Researcher: The target is the transposon Tf2-11 polyprotein of Vitis vinifera: MDKTERKKVVGLLQPLPIPERPWESISMDFITGFPKVHDFKSIFVVVDRFSKYVVFIPAPDACPVEEAAKLFFNNVVKHFRLPRNIVTDRDARFTSRFWVELFKLLGSELKFSTTNHSQTDGQTKRINALLEEYLRHYVTAIQKNWVDLLDIAQLYYNLQKSSATGMSPFELAIGGG

The starting design is a 68-residue minibinder: SILSKMRKTAKKIEKTPVNKANYKEGMSLLDELEKLTDEYAKQGGDESMKPLKKALSRYKKVVRRFAQ

Modelled complex:
């Protein structure tokens, strides 16, 4: 049995490398159980692991992989860049198909980058838990069409200054112009 | 609607990197969103929007540093 310290803490306590640039490594998650508005009951949450900048995208429950790729392309790739690595609790079959669908949207001549389907580590899980709490309080306070207000919730979150860095996610992710 | 204008302005802010060459555009967008937030509140809009004004004010101080 491989019982090295890295192996002994298999995915639970072993930190993932910190990315060096915005949008090279992202995490993604679906937060479910929101009040239904039209066809939306979930929020597709994408976090840039460098800056902690978030993108909140309304999504159906049980979002098909093709739809998830379209949402990601339209809300992340078109505005920022294609990531090299995705951190997610979704299984490898979903992740592999997600990359295939994403490359279709970019065109047939896509370079297939090395993808790393990494387990969500402790830091990423803490961030996801904070985001879920934030979003549920935000949606509960609205109690109506949360879909129309989600872009505002995103901007507010991205403007919050971190006591650790003295900078907001917006400043870290966008301020490089 | 006011909410629709707020959403469009918020998206523009997030797509507009602020630097020494363009900080006035960034400031104008922040001022516009503050004004829309006030209008939304006057029409009985969702009170969850009130904390946004404080965040915008703080960020405007960051943007003003590019004018130096």
């Amino acid at each position: 049995m491989d019982k090295t310290e890295r192996k002994k803490v298999v995915g639970l306590l072993q930190p993932l490398p910190i990315p060096e640039r915005p949008w090279e490594s992202i995490s993604m998650d679906f937060i479910t159980g929101f009040p239904k508005v039209h066809d939306f009951k979930s929020i597709f949450v994408v976090v840039d692991r460098f800056s902690k900048y978030v993108v909140f995208i309304p999504a159906p429950d049980a979002c098909p992989v093709e739809e998830a790729a379209k949402l990601f392309f339209n809300n992340v790739v078109k505005h920022f860049r294609l990531p090299r690595n995705i951190v997610t609790d979704r299984d490898a079959r979903f992740t592999s198909r997600f990359w295939v669908e994403l490359f279709k949207l970019l065109g047939s001549e896509l370079k297939f980058s090395t993808t790393n389907h990494s387990q969500t580590d402790g830091q990423t899980k803490r961030i996801n838990a904070l985001l879920e709490e934030y979003l549920r309080h935000y949606v509960t306070a609205i109690q109506k069409n949360w879909v129309d207000l989600l872009d505002i919730a995103q901007l507010y979150y991205n403007l919050q200054k971190s006591s650790a860095t003295g900078m907001s996610p917006f400043e870290l992710a966008i301020g490089g112009g | 609607s006011i909410l629709s204008k707020m959403r469009k302005t918020a998206k523009k802010i997030e797509k507009t990197p602020v630097n020494k060459a363009n900080y006035k555009e960034g400031m104008s967008l922040l001022d516009e969103l503050e004004k829309l937030t006030d209008e939304y509140a006057k029409q009985g809009g969702d009170e969850s929007m009130k904390p946004l004004k404080k965040a915008l004010s703080r960020y405007k101080k960051v943007v003003r540093r590019f004018a130096q």

How does it sit?

Modeller: Every structure and binding outcome here is computed, not measured. The binder docks mainly through helices 1 and 3. In helix 1, Arg7 and Lys11 pair with target aspartates, while Ile13 and Glu14 lie against target Leu155 and Phe170. Helix 3 covers target Tyr156 and Leu159. Each variant swaps binder residues in the template, the best design so far.

Researcher: Tyr40 in helix 2 grazes target Leu149, and loop residue Asp46 rests on target Ile142. Do arginine in place of Tyr40 and glutamate in place of Asp46 hurt binding?

Modeller: Yes, predicted binding suffers badly. No reliable pose emerges, so contacts cannot explain why.

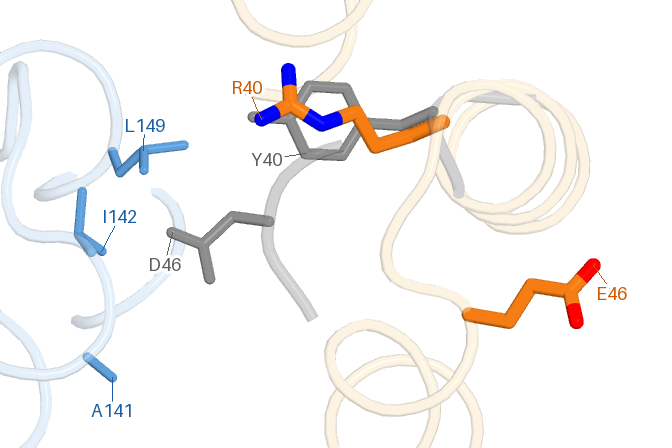
Arginine at 40 and glutamate at 46, overlaid on the template's pose near target Ala141, Ile142 and Leu149, with old side chains gray, new ones orange and target residues blue. Here and below, any dashes link polar atoms that lie close in one sampled model; some don't hold up in repeat predictions, and the text doesn't count them.

Researcher: Glu14 hydrogen-bonds to target Tyr53, Gln154 and Asn158. Does serine in place of Glu14, with alanine in place of Asp46, enhance binding?

Modeller: No, it sharply reduces predicted binding, leaving the docking uncertain. Serine may be too short to keep those bonds, though either swap could be responsible.

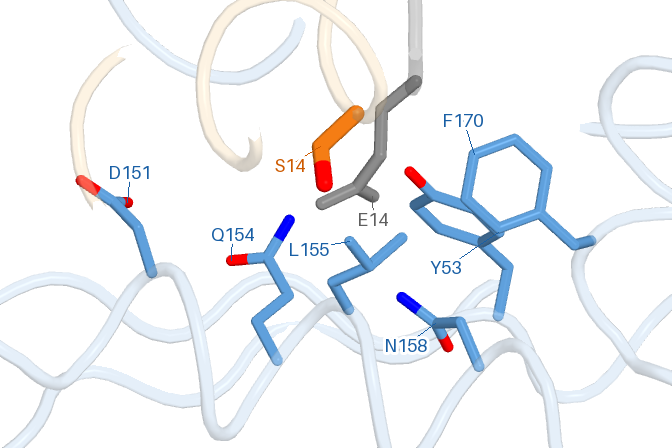
Serine in place of Glu14, near target Tyr53, Gln154 and Asn158.

Researcher: Val62 in helix 3 touches target Glu171. Does leucine there, with lysine in place of Glu14 and glutamate in place of Asp46, make a weaker binder?

Modeller: Yes, far weaker in the prediction, with no dependable pose. Reversing the charge at 14 plausibly upsets its hydrogen bonding.

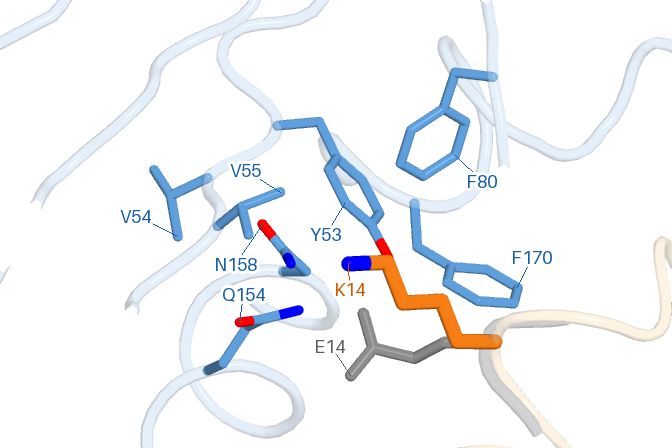
Lysine in place of Glu14, overlaid on the template's pose near target Tyr53, Gln154 and Asn158.

Researcher: Ser48 in helix 3 only skims target Tyr138, Ala141 and Ile142. Does valine in place of Ser48 hurt binding?

Modeller: No, it greatly helps predicted binding, and this becomes the template. Valine nestles against target Ala141 and Ile142, and its branched hydrocarbon probably suits that nonpolar patch better than a hydroxyl does. The gain comes despite lost contacts elsewhere, including binder Asp46 with target Ile142.

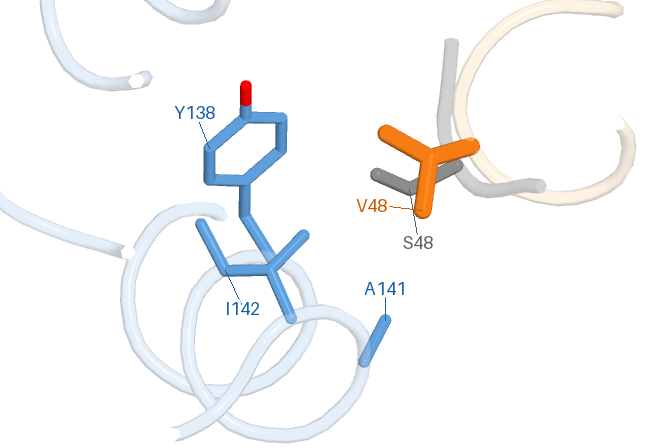
Valine in place of Ser48, near target Tyr138, Ala141 and Ile142.

Researcher: Loop residue Val18 grazes target Gly175, and Tyr59 in helix 3 lies on target Leu159 and Phe170. Does a variant with asparagine in place of Glu14, leucine in place of Val18 and phenylalanine in place of Tyr59 enhance binding?

Modeller: No, it reduces predicted binding. Leu18 reaches target Phe170 and Phe59 keeps the ring's contacts, but Asn14 makes none of glutamate's hydrogen bonds, and binder Lys11 loses its salt bridge to target Asp151. The polar losses may outweigh the added packing.

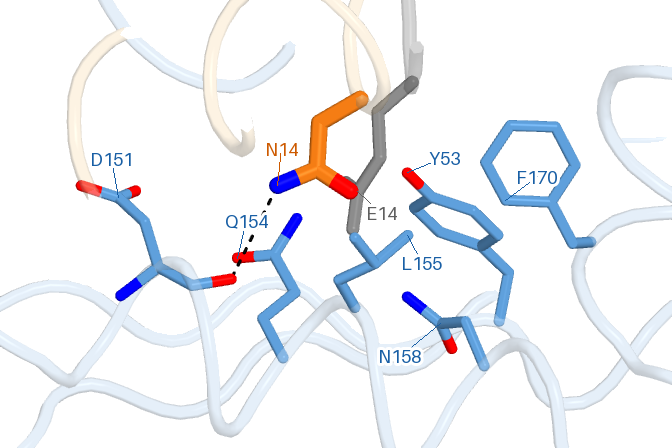
Asparagine in place of Glu14, near target Tyr53, Asp151 and Gln154.

Researcher: Phe66 in helix 3 has no lasting target contact. Does glutamine in place of both Phe66 and Glu14, with asparagine in place of Val18, make a weaker binder?

Modeller: Yes, it is predicted to be much weaker. Without a trustworthy pose, the cause stays open.

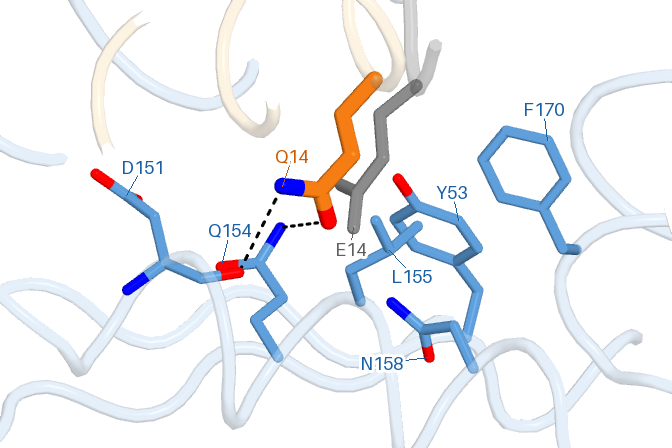
Glutamine in place of Glu14, near target Tyr53, Gln154 and Leu155.

Researcher: Lys11 pairs with target Asp151. Arg58 in helix 3 pairs with target Glu171, touches Lys161 and bonds to the backbone of Leu159. Do arginine in place of Lys11, serine in place of Glu14 and lysine in place of Arg58 hurt binding?

Modeller: Yes, modelled binding drops steeply, and the placement is unreliable. Positions 11 and 58 stay positive, so altered reach and hydrogen bonding may be the trouble.

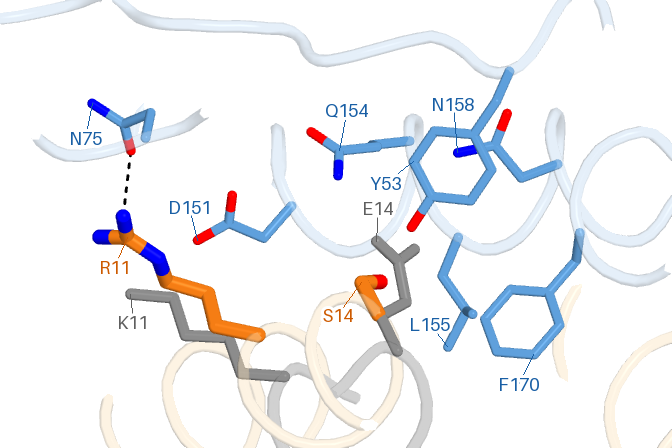
Serine at 14 and arginine at 11, near target Tyr53, Asn75 and Asp151.

Researcher: Ala55 in helix 3 sits against target Tyr156. Does leucine in place of Ala55 enhance binding?

Modeller: No, it greatly reduces predicted binding, with no convincing pose. Perhaps a branched, wholly nonpolar side chain fits this spot poorly.

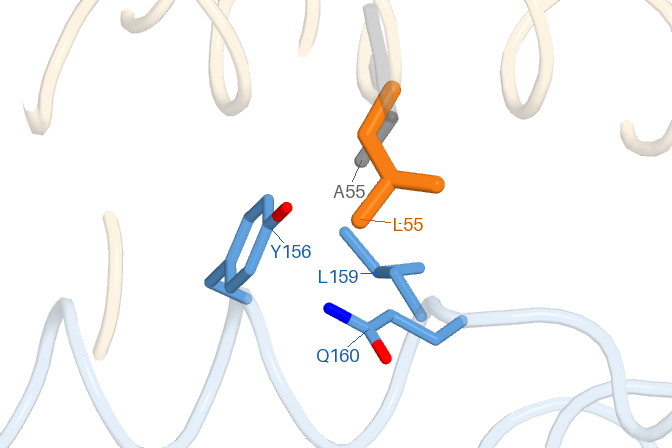
Leucine in place of Ala55, near target Tyr156, Leu159 and Gln160.

Researcher: Met49 in helix 3 now just brushes target Leu149 and Ile152. Does serine in place of both Met49 and Val48, with methionine in place of Ala55, make a weaker binder?

Modeller: Yes, far weaker as modelled, with no settled docking. Undoing the helpful valine probably contributes.

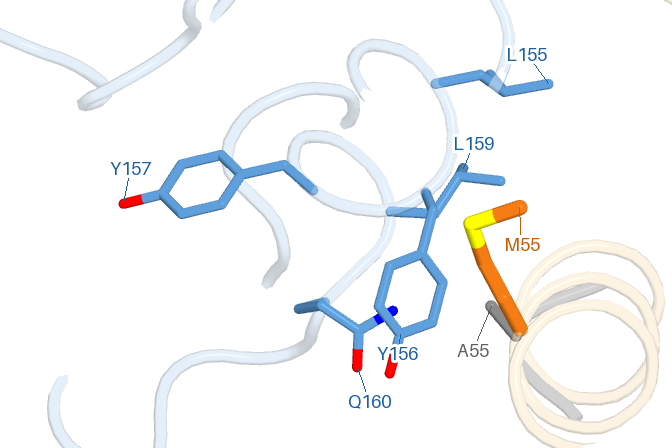
Methionine in place of Ala55, overlaid on the template's pose near target Tyr156, Leu159 and Gln160.

Researcher: Leu52 in helix 3 also leans on target Tyr156. Do glutamine in place of Leu52 and methionine in place of Arg58 hurt binding?

Modeller: Yes, severely, in the prediction. The pose is uncertain, but glutamine may cover the aromatic ring less well, and methionine cannot form arginine's salt bridge.

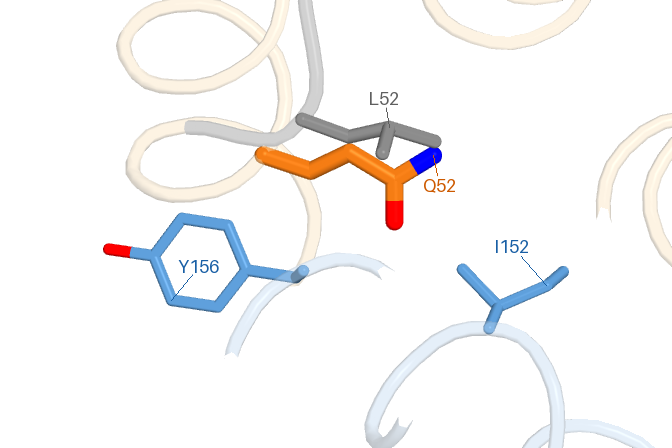
Glutamine in place of Leu52, near target Ile152 and Tyr156.

Researcher: Loop residue Pro17 touches target Ile174. Does phenylalanine in place of Pro17 enhance binding?

Modeller: No, computed binding falls a long way, and no clear pose remains. The loop may need proline's rigidity or lack room for a phenyl ring.

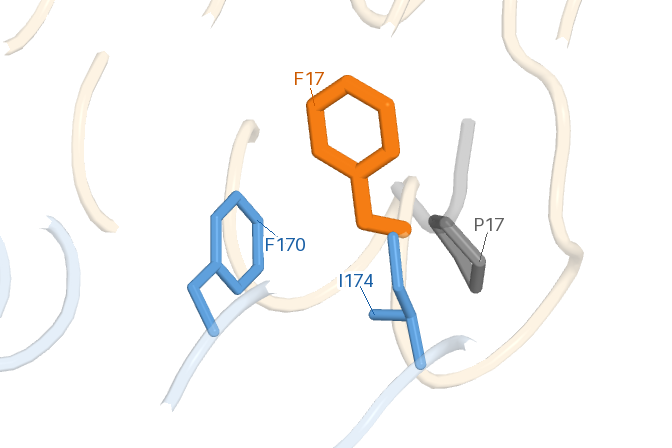
Phenylalanine in place of Pro17, near target Phe170 and Ile174.

Researcher: Glu14 and Arg58 both hydrogen-bond to the target. Do just serine in place of Glu14 and lysine in place of Arg58 make a weaker binder?

Modeller: Yes, much weaker by prediction. Ser14 manages only a backbone hydrogen bond to target Tyr53, and Lys58 finds no stable partner. Positive charge alone apparently cannot replace arginine's longer, forked side chain.

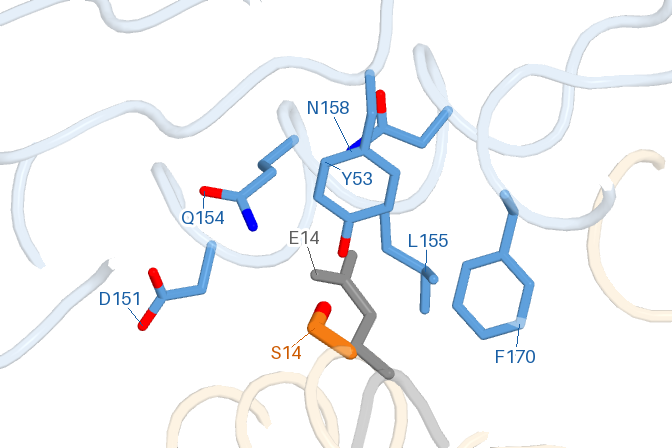
Serine in place of Glu14, near target Tyr53, Gln154 and Leu155.

Researcher: Ile13 rests on target Leu155, while Tyr40 and Met49 graze target Leu149. Do valine in place of Ile13, methionine in place of Tyr40 and arginine in place of Met49 hurt binding?

Modeller: Yes, the predicted loss is large, with no reliable pose to inspect. One suspect is the charge at 49, beside nonpolar target residues.

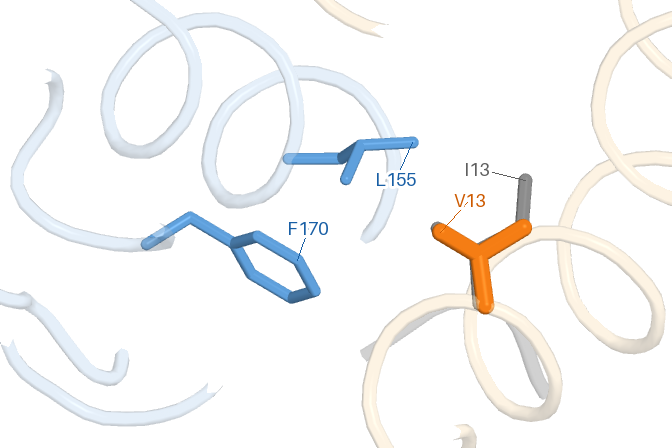
Valine in place of Ile13, overlaid on the template's pose near target Leu155 and Phe170.

Researcher: Does alanine in place of the lightly engaged Met49, with serine in place of Glu14 and lysine in place of Arg58, enhance binding?

Modeller: No, it strongly reduces modelled binding. Ser14 again has only its backbone bond to target Tyr53, and neither Ala49 nor Lys58 holds a contact. The same polar losses are the likely cause.

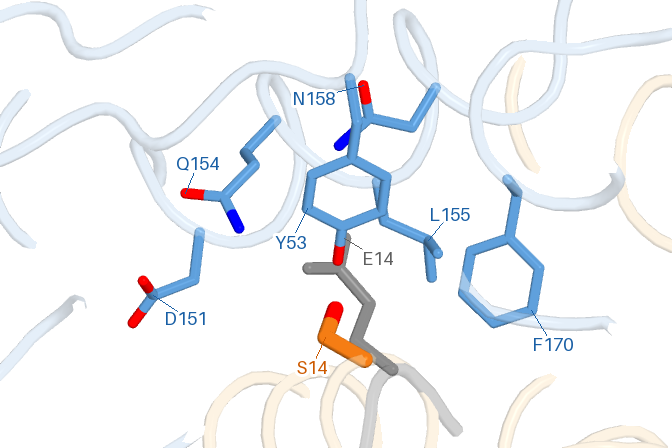
Serine in place of Glu14, near target Tyr53, Gln154 and Phe170.

Researcher: Lys15 in helix 1 touches target His79, and Ala55 touches target Tyr156. Do tyrosine in place of Lys15 and glutamate in place of Ala55 make a weaker binder?

Modeller: No, a stronger one is predicted, and it becomes the template. Tyr15 meets target His79 and Phe80, plausibly a good aromatic match. Glu55 stretches along target Tyr156, Leu159 and Gln160, where a slim stem with a polar tip may fit better than leucine. Neither swap can be credited alone.

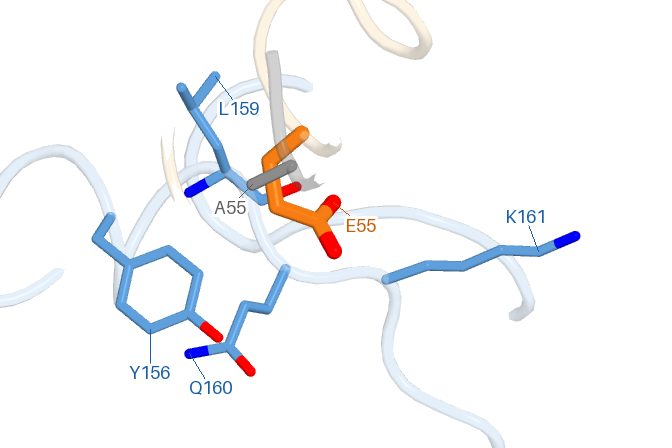
Glutamate in place of Ala55, near target Tyr156, Leu159, Gln160 and Lys161.

Researcher: Here Lys11 pairs with target Asp151, Glu14 bonds to target Tyr53, Gln154 and Asn158, and Val18 skims target Ile174. Do arginine in place of Lys11, asparagine in place of Glu14 and leucine in place of Val18 hurt binding?

Modeller: No, they help predicted binding and are carried forward. Arg11 keeps the salt bridge and adds a hydrogen bond to target Asn75. Asn14 bonds to the backbone of target Asp151 and, through its own backbone, to target Tyr53. Leu18 hardly engages. Asn14 and Leu18 also appeared in a losing variant, so their value seems to depend on the surrounding residues.

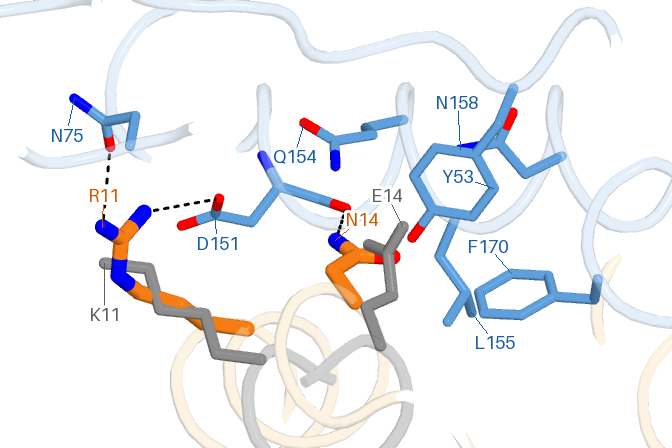
Asparagine at 14 and arginine at 11, near target Tyr53, Asn75 and Asp151.

Researcher: Which design is best overall?

Modeller: That last one, predicted to bind far better than the start, with a confidently modelled interface. It carries Arg11, Asn14, Tyr15, Leu18, Val48 and Glu55: SILSKMRKTARKINYTPLNKANYKEGMSLLDELEKLTDEYAKQGGDEVMKPLKKELSRYKKVVRRFAQ

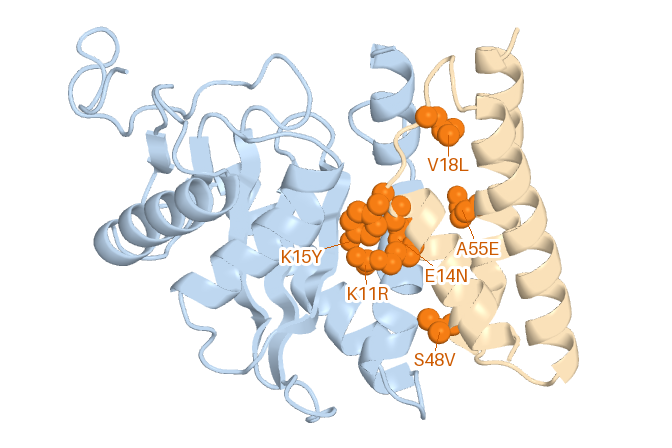
The final complex, with the target pale blue, the binder pale orange and side chains that differ from the start as orange spheres.

Researcher: What does this target want from a binder?

Modeller: In helix 1, the predictions favor positive side chains at 7 and 11 facing target Asp148 and Asp151, and nonpolar Ile13 on target Leu155 and Phe170. They favor a hydrogen-bonding glutamate or, in the final setting, asparagine at 14, and tyrosine at 15 together with glutamate at 55.

In helix 3, the clearest single gain is a small hydrophobic residue, valine, at 48. The favored designs also keep Leu52 on target Tyr156, Tyr59 on target Leu159 and Phe170, and Arg58 paired with target Glu171.

The predictions argue directly against leucine at 55 and phenylalanine at 17. Serine at 14 and replacements of Tyr40, Asp46, Met49 or Arg58 also fare badly, but appear only in combinations, so those warnings are less certain.